The starting design is an antibody Fv set against a polyketide cyclase/dehydrase/lipid transport protein from Marinimicrobium.

Starting design: VH: QVQLVQSGAEVKKPGASVKVSCKASGYFFIFDFLHWVRQAPGQGLEWMGRIILVDGHTKYAPRLQDRVTMTRDTSTSTVYMELSSLRSEDTAVYYCARYATGGLRYWGQGTTVTVSS VL: DVVMTQSPLSLPVTLGQPASISCKSSQSLLRSDGRTYLNWFQQRPGQSPRRLIYEVSKRDSGVPDRFSGSGSGTDFTLKISRVEAEDVGVYYCMQSIQLPFTFGQGTRLEIK

Target: MLFFDTEYLIRRPLTDVFSCLSDFQRYLMQLPEFYGAHLTTDDSSIAPGKVYWISVPEADYAYRTRLELIEVCSPERLVYDYQYTALENDTPLSAKEGPMPWDRARVALTCSACEEGTRVSAQMWVFGVQGFLARWKVNALKTTSARAQKSANDNMVRVIENLLDDSAADR

A model of the two together, with the target as the first chain:
Amino acid sequence: MLFFDTEYLIRRPLTDVFSCLSDFQRYLMQLPEFYGAHLTTDDSSIAPGKVYWISVPEADYAYRTRLELIEVCSPERLVYDYQYTALENDTPLSAKEGPMPWDRARVALTCSACEEGTRVSAQMWVFGVQGFLARWKVNALKTTSARAQKSANDNMVRVIENLLDDSAADR
Amino acid sequence: QVQLVQSGAEVKKPGASVKVSCKASGYFFIFDFLHWVRQAPGQGLEWMGRIILVDGHTKYAPRLQDRVTMTRDTSTSTVYMELSSLRSEDTAVYYCARYATGGLRYWGQGTTVTVSS
Amino acid sequence: DVVMTQSPLSLPVTLGQPASISCKSSQSLLRSDGRTYLNWFQQRPGQSPRRLIYEVSKRDSGVPDRFSGSGSGTDFTLKISRVEAEDVGVYYCMQSIQLPFTFGQGTRLEIK
Repeated sequence: MLFFDTEYLIRRPLTDVFSCLSDFQRYLMQLPEFYGAHLTTDDSSIAPGKVYWISVPEADYAYRTRLELIEVCSPERLVYDYQYTALENDTPLSAKEGPMPWDRARVALTCSACEEGTRVSAQMWVFGVQGFLARWKVNALKTTSARAQKSANDNMVRVIENLLDDSAADR
Repeated sequence: QVQLVQSGAEVKKPGASVKVSCKASGYFFIFDFLHWVRQAPGQGLEWMGRIILVDGHTKYAPRLQDRVTMTRDTSTSTVYMELSSLRSEDTAVYYCARYATGGLRYWGQGTTVTVSS
Repeated sequence: DVVMTQSPLSLPVTLGQPASISCKSSQSLLRSDGRTYLNWFQQRPGQSPRRLIYEVSKRDSGVPDRFSGSGSGTDFTLKISRVEAEDVGVYYCMQSIQLPFTFGQGTRLEIK
């Protein structure tokens, strides 16, 4: 089920933009929804199969997101999966999937050069939506997400452009 | 920037209930942990409980669990704390706070609740 | 519940001099993730608490570098290298390793 389909412009060169977007350790924790979270991963290279964990631990409760790189085709395409889960004492709270009405999401980013910089096309699909209530919850979340989409895109553009400007100053 | 704006001061009689709101702005926050902490006049800080916005999961201080209820409205980015069967000892400033980086990083301005006969 | 004990409870300090506040917990605040869940807050008169320090020694954005935290396990210290007039208020330590979160009694810092 398609959850969102959006596009934004990052006024920076294609290879720089893709290098940044494919490296979650550079930018992900600066986004508002992940501020103060902990990102962990192994020492493997940025390639398909690499896994990241985002956690927001609060006492016995842990909110975790598993990110797995599916495709990394520099400088044009990045595909990754993510899953949300909530744990209490390392045990899932509901004995079902995480707090979302789906069990897994897939995001595809396609980057292309244009006159003003890099155009990024982003789509998200959700999987494991089972039954009428789950479908109804997904549609409600799509409406809420659509209202916030422009702000989320603007935040992404600002974070990436700032990071690339800081890196350029270091050279 | 992150802001937590609370509802205004309340004056209540013993035995009544009070419902305080806390509106978050400046971010998309369905994955937030929002806590309530109170402070009686001239006293220290007492943790009351917290709610997780994405699923409404709550934990309450054992001393208060029979009288406190926390709810949320994700469409308005607002959480509510309701305390029932009020006593004079419940006179306090009530704060909402957002969890980040292993603690209570962002605080509302506080809501004064006065319980008097 | 984790008991947090602060000392001193009252701390008169001469302007420009250092100040030191102790906080002890009834159990270790170190979790298996390698992090220690100890926070310090400042509450100026008539204001909400403001977090100064998290994870023992890390300053929040906008906190002056004259504030520093140290310690491990169950023993923690907040230091102010040179007290300024705006530092007047009550300082609290808080553990966040388990619910309920618990605070120290507070240390009232005053300029004498």

All structures and binding effects here are inferred by computation, not observed. Numbering runs sequentially along each chain, and "heavy" and "light" mark the binder's residues.

Heavy F33, H35, R50 and Y99 surround target E58, while heavy F31, I52, V54 and H57 cover an aromatic patch formed by target Y61, Y63 and Y84. Heavy Y27, T101 and Y106 follow the target's P32–G36 stretch, and the light chain reaches target H38 and A59. Each candidate adds a mutation to the incumbent, the best design so far, and is compared with it.

Q: Heavy F28, in CDR-H1, grazes target E33, T144 and A148. Is F28D an upgrade or a downgrade for binding?

A: A large predicted downgrade. The candidate cannot be placed reliably, so its contacts are unknown. Losing the ring may matter, as may bringing a negative charge near target E33.

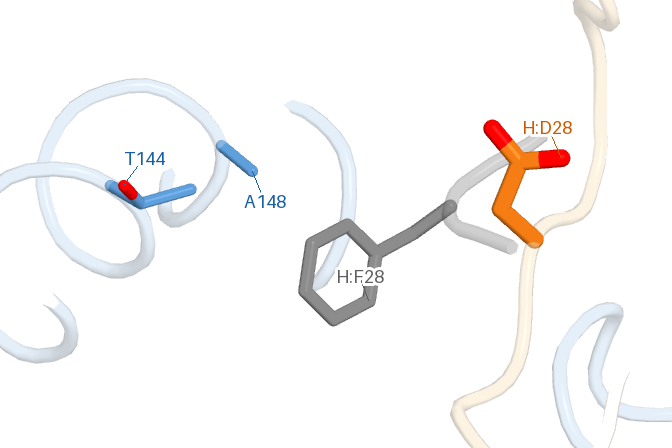
Heavy F28D overlaid on the earlier pose near target T144 and A148, with the old side chain gray, the new one orange and target residues blue. Dashes in these pictures mark polar contacts in a single prediction; the text follows the consensus of the predictions, so the two can differ.

Q: Light R35, in CDR-L1, lies against target H38 and hydrogen-bonds to it. Does R35Y leave affinity intact?

A: Predicted affinity actually rises sharply, and this becomes the incumbent. Tyrosine rests against H38 without the hydrogen bond. Heavy T101 gains target A37 and H38, and the heavy G26 backbone bonds to target N155, though contacts with target V56 lapse. An aromatic ring may suit the histidine better than a flexible, charged chain.

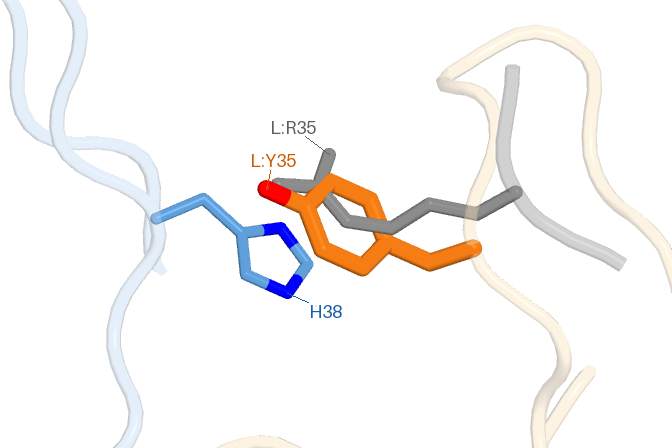
Light R35Y beside target H38.

Q: Heavy H35, in CDR-H1, touches and hydrogen-bonds to target E58. Does H35A enhance binding?

A: No, it greatly reduces predicted binding. Alanine makes no lasting contact, heavy R50 stops pressing against E58, and heavy Y99 loses target P57. The histidine probably both satisfies the carboxylate and organizes the residues around it.

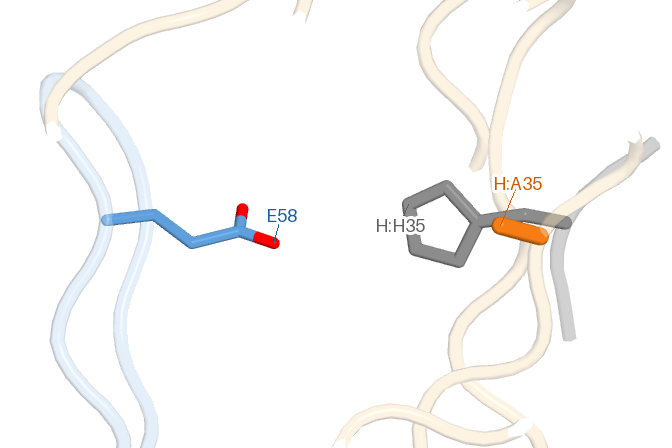
Heavy H35A beside target E58.

Q: Light D60, in CDR-L2, just brushes target Y35. What does D60N do to binding?

A: It impairs modelled binding. Asparagine has no stable target contact, heavy-chain contacts around target Y35 reshuffle, and heavy T101 loses target A37 and H38. Since the two side chains are similar in size, the carboxylate itself may matter.

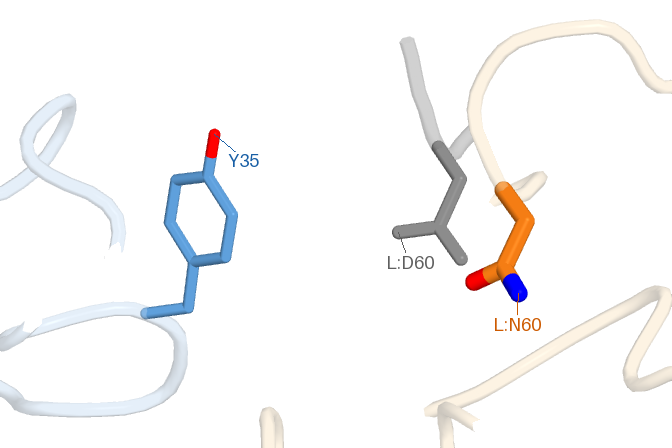
Light D60N beside target Y35.

Q: Heavy F28 now rests against target S145 and A148, on a helix. Is F28S an upgrade or a downgrade?

A: A large downgrade in predicted binding. Serine touches target E33 and bonds to it through the backbone, but the helix contacts go, as does heavy Y27's contact with target P32. Together with F28D, this suggests the position needs a large hydrophobic side chain.

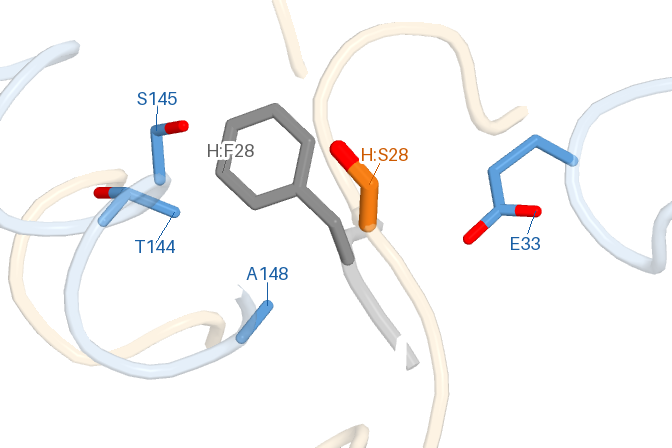
Heavy F28S with target E33, T144, S145 and A148.

Q: Light E55, in CDR-L2, hydrogen-bonds to target H38. Does E55I leave affinity intact?

A: No, computed affinity drops steeply. Isoleucine cannot replace that bond and finds no steady partner, and the heavy G26 bond to target N155 also disappears. The histidine seems to need a polar partner here.

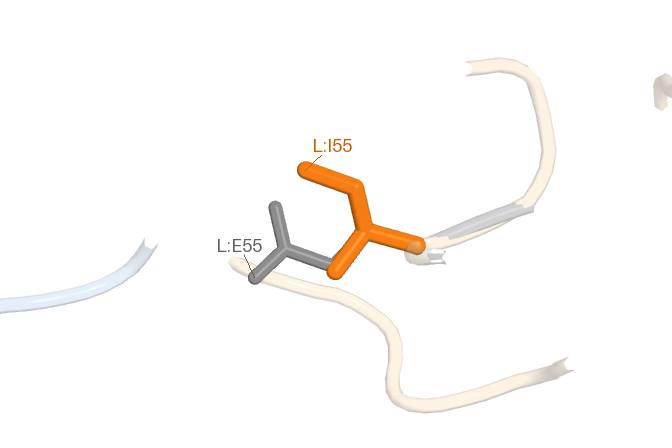
Light E55I, with the old binder overlaid on the new pose.

Q: Heavy R105, in CDR-H3, leans on target Y35. Does R105L enhance binding?

A: No, predicted binding is essentially unaltered, so arginine stays. Leucine meets the same tyrosine, while heavy T101 shifts toward it from target A37 and H38. The contact probably depends more on the hydrocarbon portion than on charge.

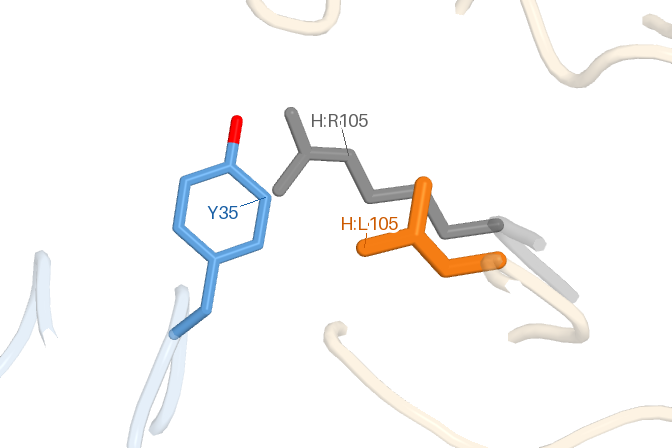
Heavy R105L beside target Y35.

Q: Heavy H57, in CDR-H2, sits against target Y61. How does H57R affect binding?

A: It enhances predicted binding and is carried forward. Arginine forms a salt bridge with target E88, which heavy K59 gives up, and hydrogen-bonds to the backbone of target E97. Its length and positive charge likely suit this acidic edge of the site.

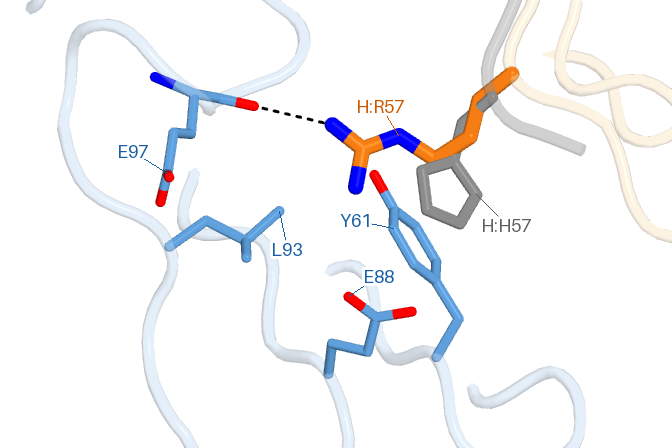
Heavy H57R with target Y61, E88, L93 and E97.

Q: Heavy T101, in CDR-H3, contacts target G36, A37, H38 and P57. Is T101G an upgrade or a downgrade?

A: An upgrade in modelled binding, and the new incumbent. Glycine trades those contacts for a backbone-to-backbone hydrogen bond with target Y35, and light D60 settles against that tyrosine. Removing the side chain plausibly lets the two main chains draw closer.

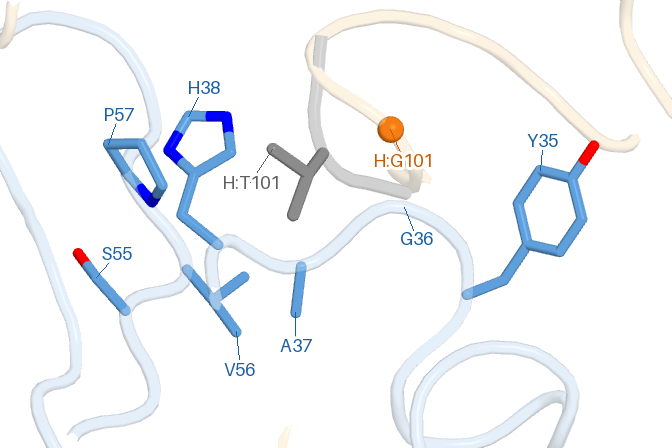
Heavy T101G with target Y35, G36, A37, H38 and P57.

Q: Heavy F31, in CDR-H1, nestles among target Y63, Y84 and M100. Does F31R leave affinity intact?

A: Yes, expected affinity is about the same, and the incumbent keeps phenylalanine. Arginine touches the same residues, perhaps because its long stem and flat guanidinium group can stand in for a ring against tyrosines.

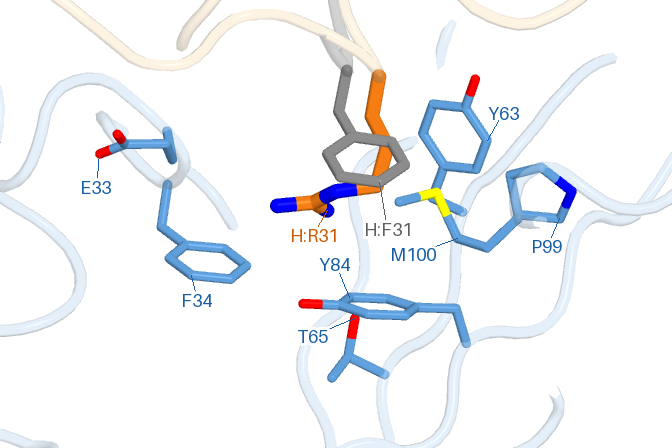
Heavy F31R among target residues including Y63, Y84 and M100.

Q: Heavy F33, in CDR-H1, lies across target E58, Y61 and Y63. Does F33D enhance binding?

A: No, it reduces computed binding. Aspartate hydrogen-bonds to Y61 but loses Y63 and puts a negative charge next to E58. Repulsion and the lost aromatic surface probably outweigh the new bond.

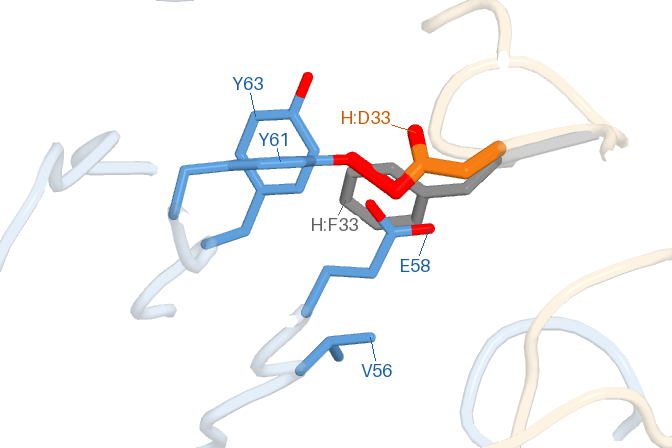
Heavy F33D with target V56, E58, Y61 and Y63.

Q: Light D60 now both touches and hydrogen-bonds to target Y35. What does D60W do to binding?

A: It severely impairs predicted binding. Tryptophan holds no consistent target contact. Although some contacts form elsewhere, heavy V2, G26 and F28 lose interactions with target P32, N155 and E33, respectively. As with D60N, losing the carboxylate may be costly, and the added bulk may also shift the binder.

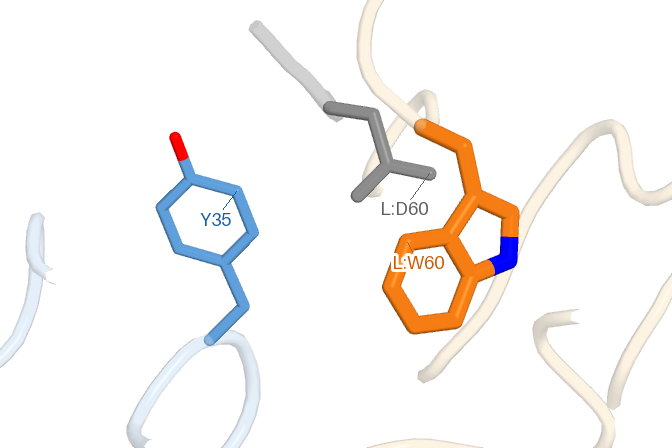
Light D60W beside target Y35.

Q: Light S61, in CDR-L2, hydrogen-bonds to target Y35 through its backbone. Is S61Y an upgrade or a downgrade?

A: Neither; it is a sideways move in predicted binding, and serine stays. Tyrosine keeps the same bond, which presumably depends little on the side chain.

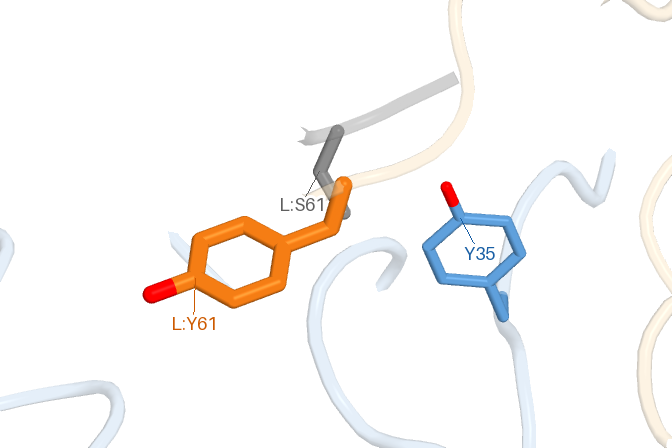
Light S61Y beside target Y35.

Q: Heavy A100, in CDR-H3, is tucked against target Y35. Does A100F leave affinity intact?

A: No, modelled affinity falls sharply. Phenylalanine still meets the tyrosine, but heavy V2 loses target P32, and the backbone bonds from heavy G26 and F28 break. The ring may be too large for the space, prying neighbouring parts of the interface apart.

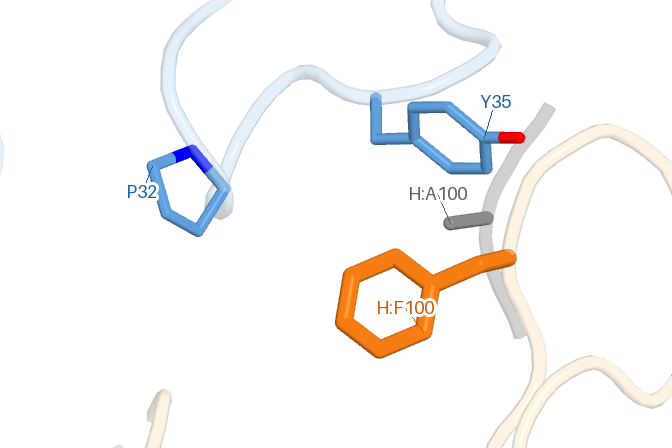
Heavy A100F with target P32 and Y35.

Q: Light L99, in CDR-L3, touches target A59. Does L99I enhance binding?

A: No, predicted binding is about unchanged, so leucine stays. Isoleucine makes the same contact, as might be expected of so similar a side chain. A new salt bridge between heavy K59 and target D60 brings no evident benefit.

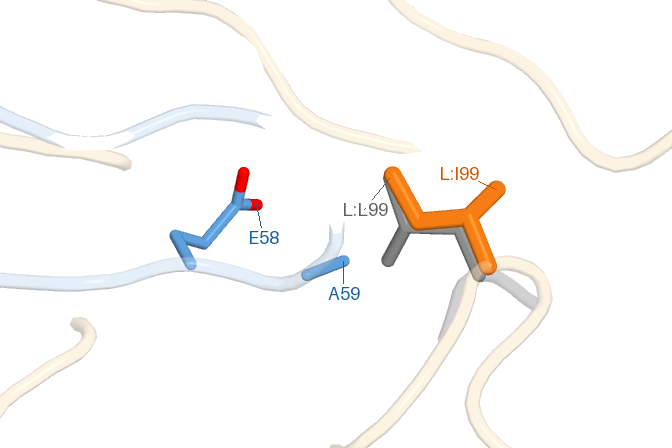
Light L99I with target E58 and A59.

The best design overall combines light R35Y with heavy H57R and T101G. It is predicted to bind far better than the start, and its interface is modelled with confidence.

Final design: VH: QVQLVQSGAEVKKPGASVKVSCKASGYFFIFDFLHWVRQAPGQGLEWMGRIILVDGRTKYAPRLQDRVTMTRDTSTSTVYMELSSLRSEDTAVYYCARYAGGGLRYWGQGTTVTVSS VL: DVVMTQSPLSLPVTLGQPASISCKSSQSLLRSDGYTYLNWFQQRPGQSPRRLIYEVSKRDSGVPDRFSGSGSGTDFTLKISRVEAEDVGVYYCMQSIQLPFTFGQGTRLEIK

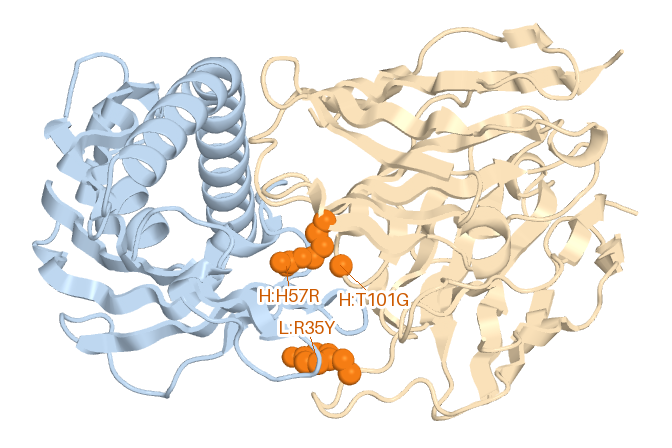
The final complex, with the target pale blue, the binder pale orange and the side chains that differ from the start as orange spheres.

Q: What does this target want from a binder?

A: Around target E58, the predictions favor a hydrogen-bonding histidine at heavy 35 and an aromatic ring at heavy 33, alongside the heavy R50 salt bridge. Target H38 is best served by tyrosine at light 35 and glutamate at light 55. Near target Y35, they favor small residues at heavy 100 and 101 and aspartate at light 60. Heavy 28 does best with a hydrophobic ring against the helix. Arginine is favored at heavy 57, though in the final model it lies against target Y61, so its salt bridge may not be the reason.

Heavy 31 and 105 and light 61 and 99 tolerate the replacements tried, each of which preserves the position's contacts. The predictions argue against shrinking heavy 28, adding bulk at heavy 100, placing an acid beside target E58, or removing the polar partners of target E58, H38 and Y35.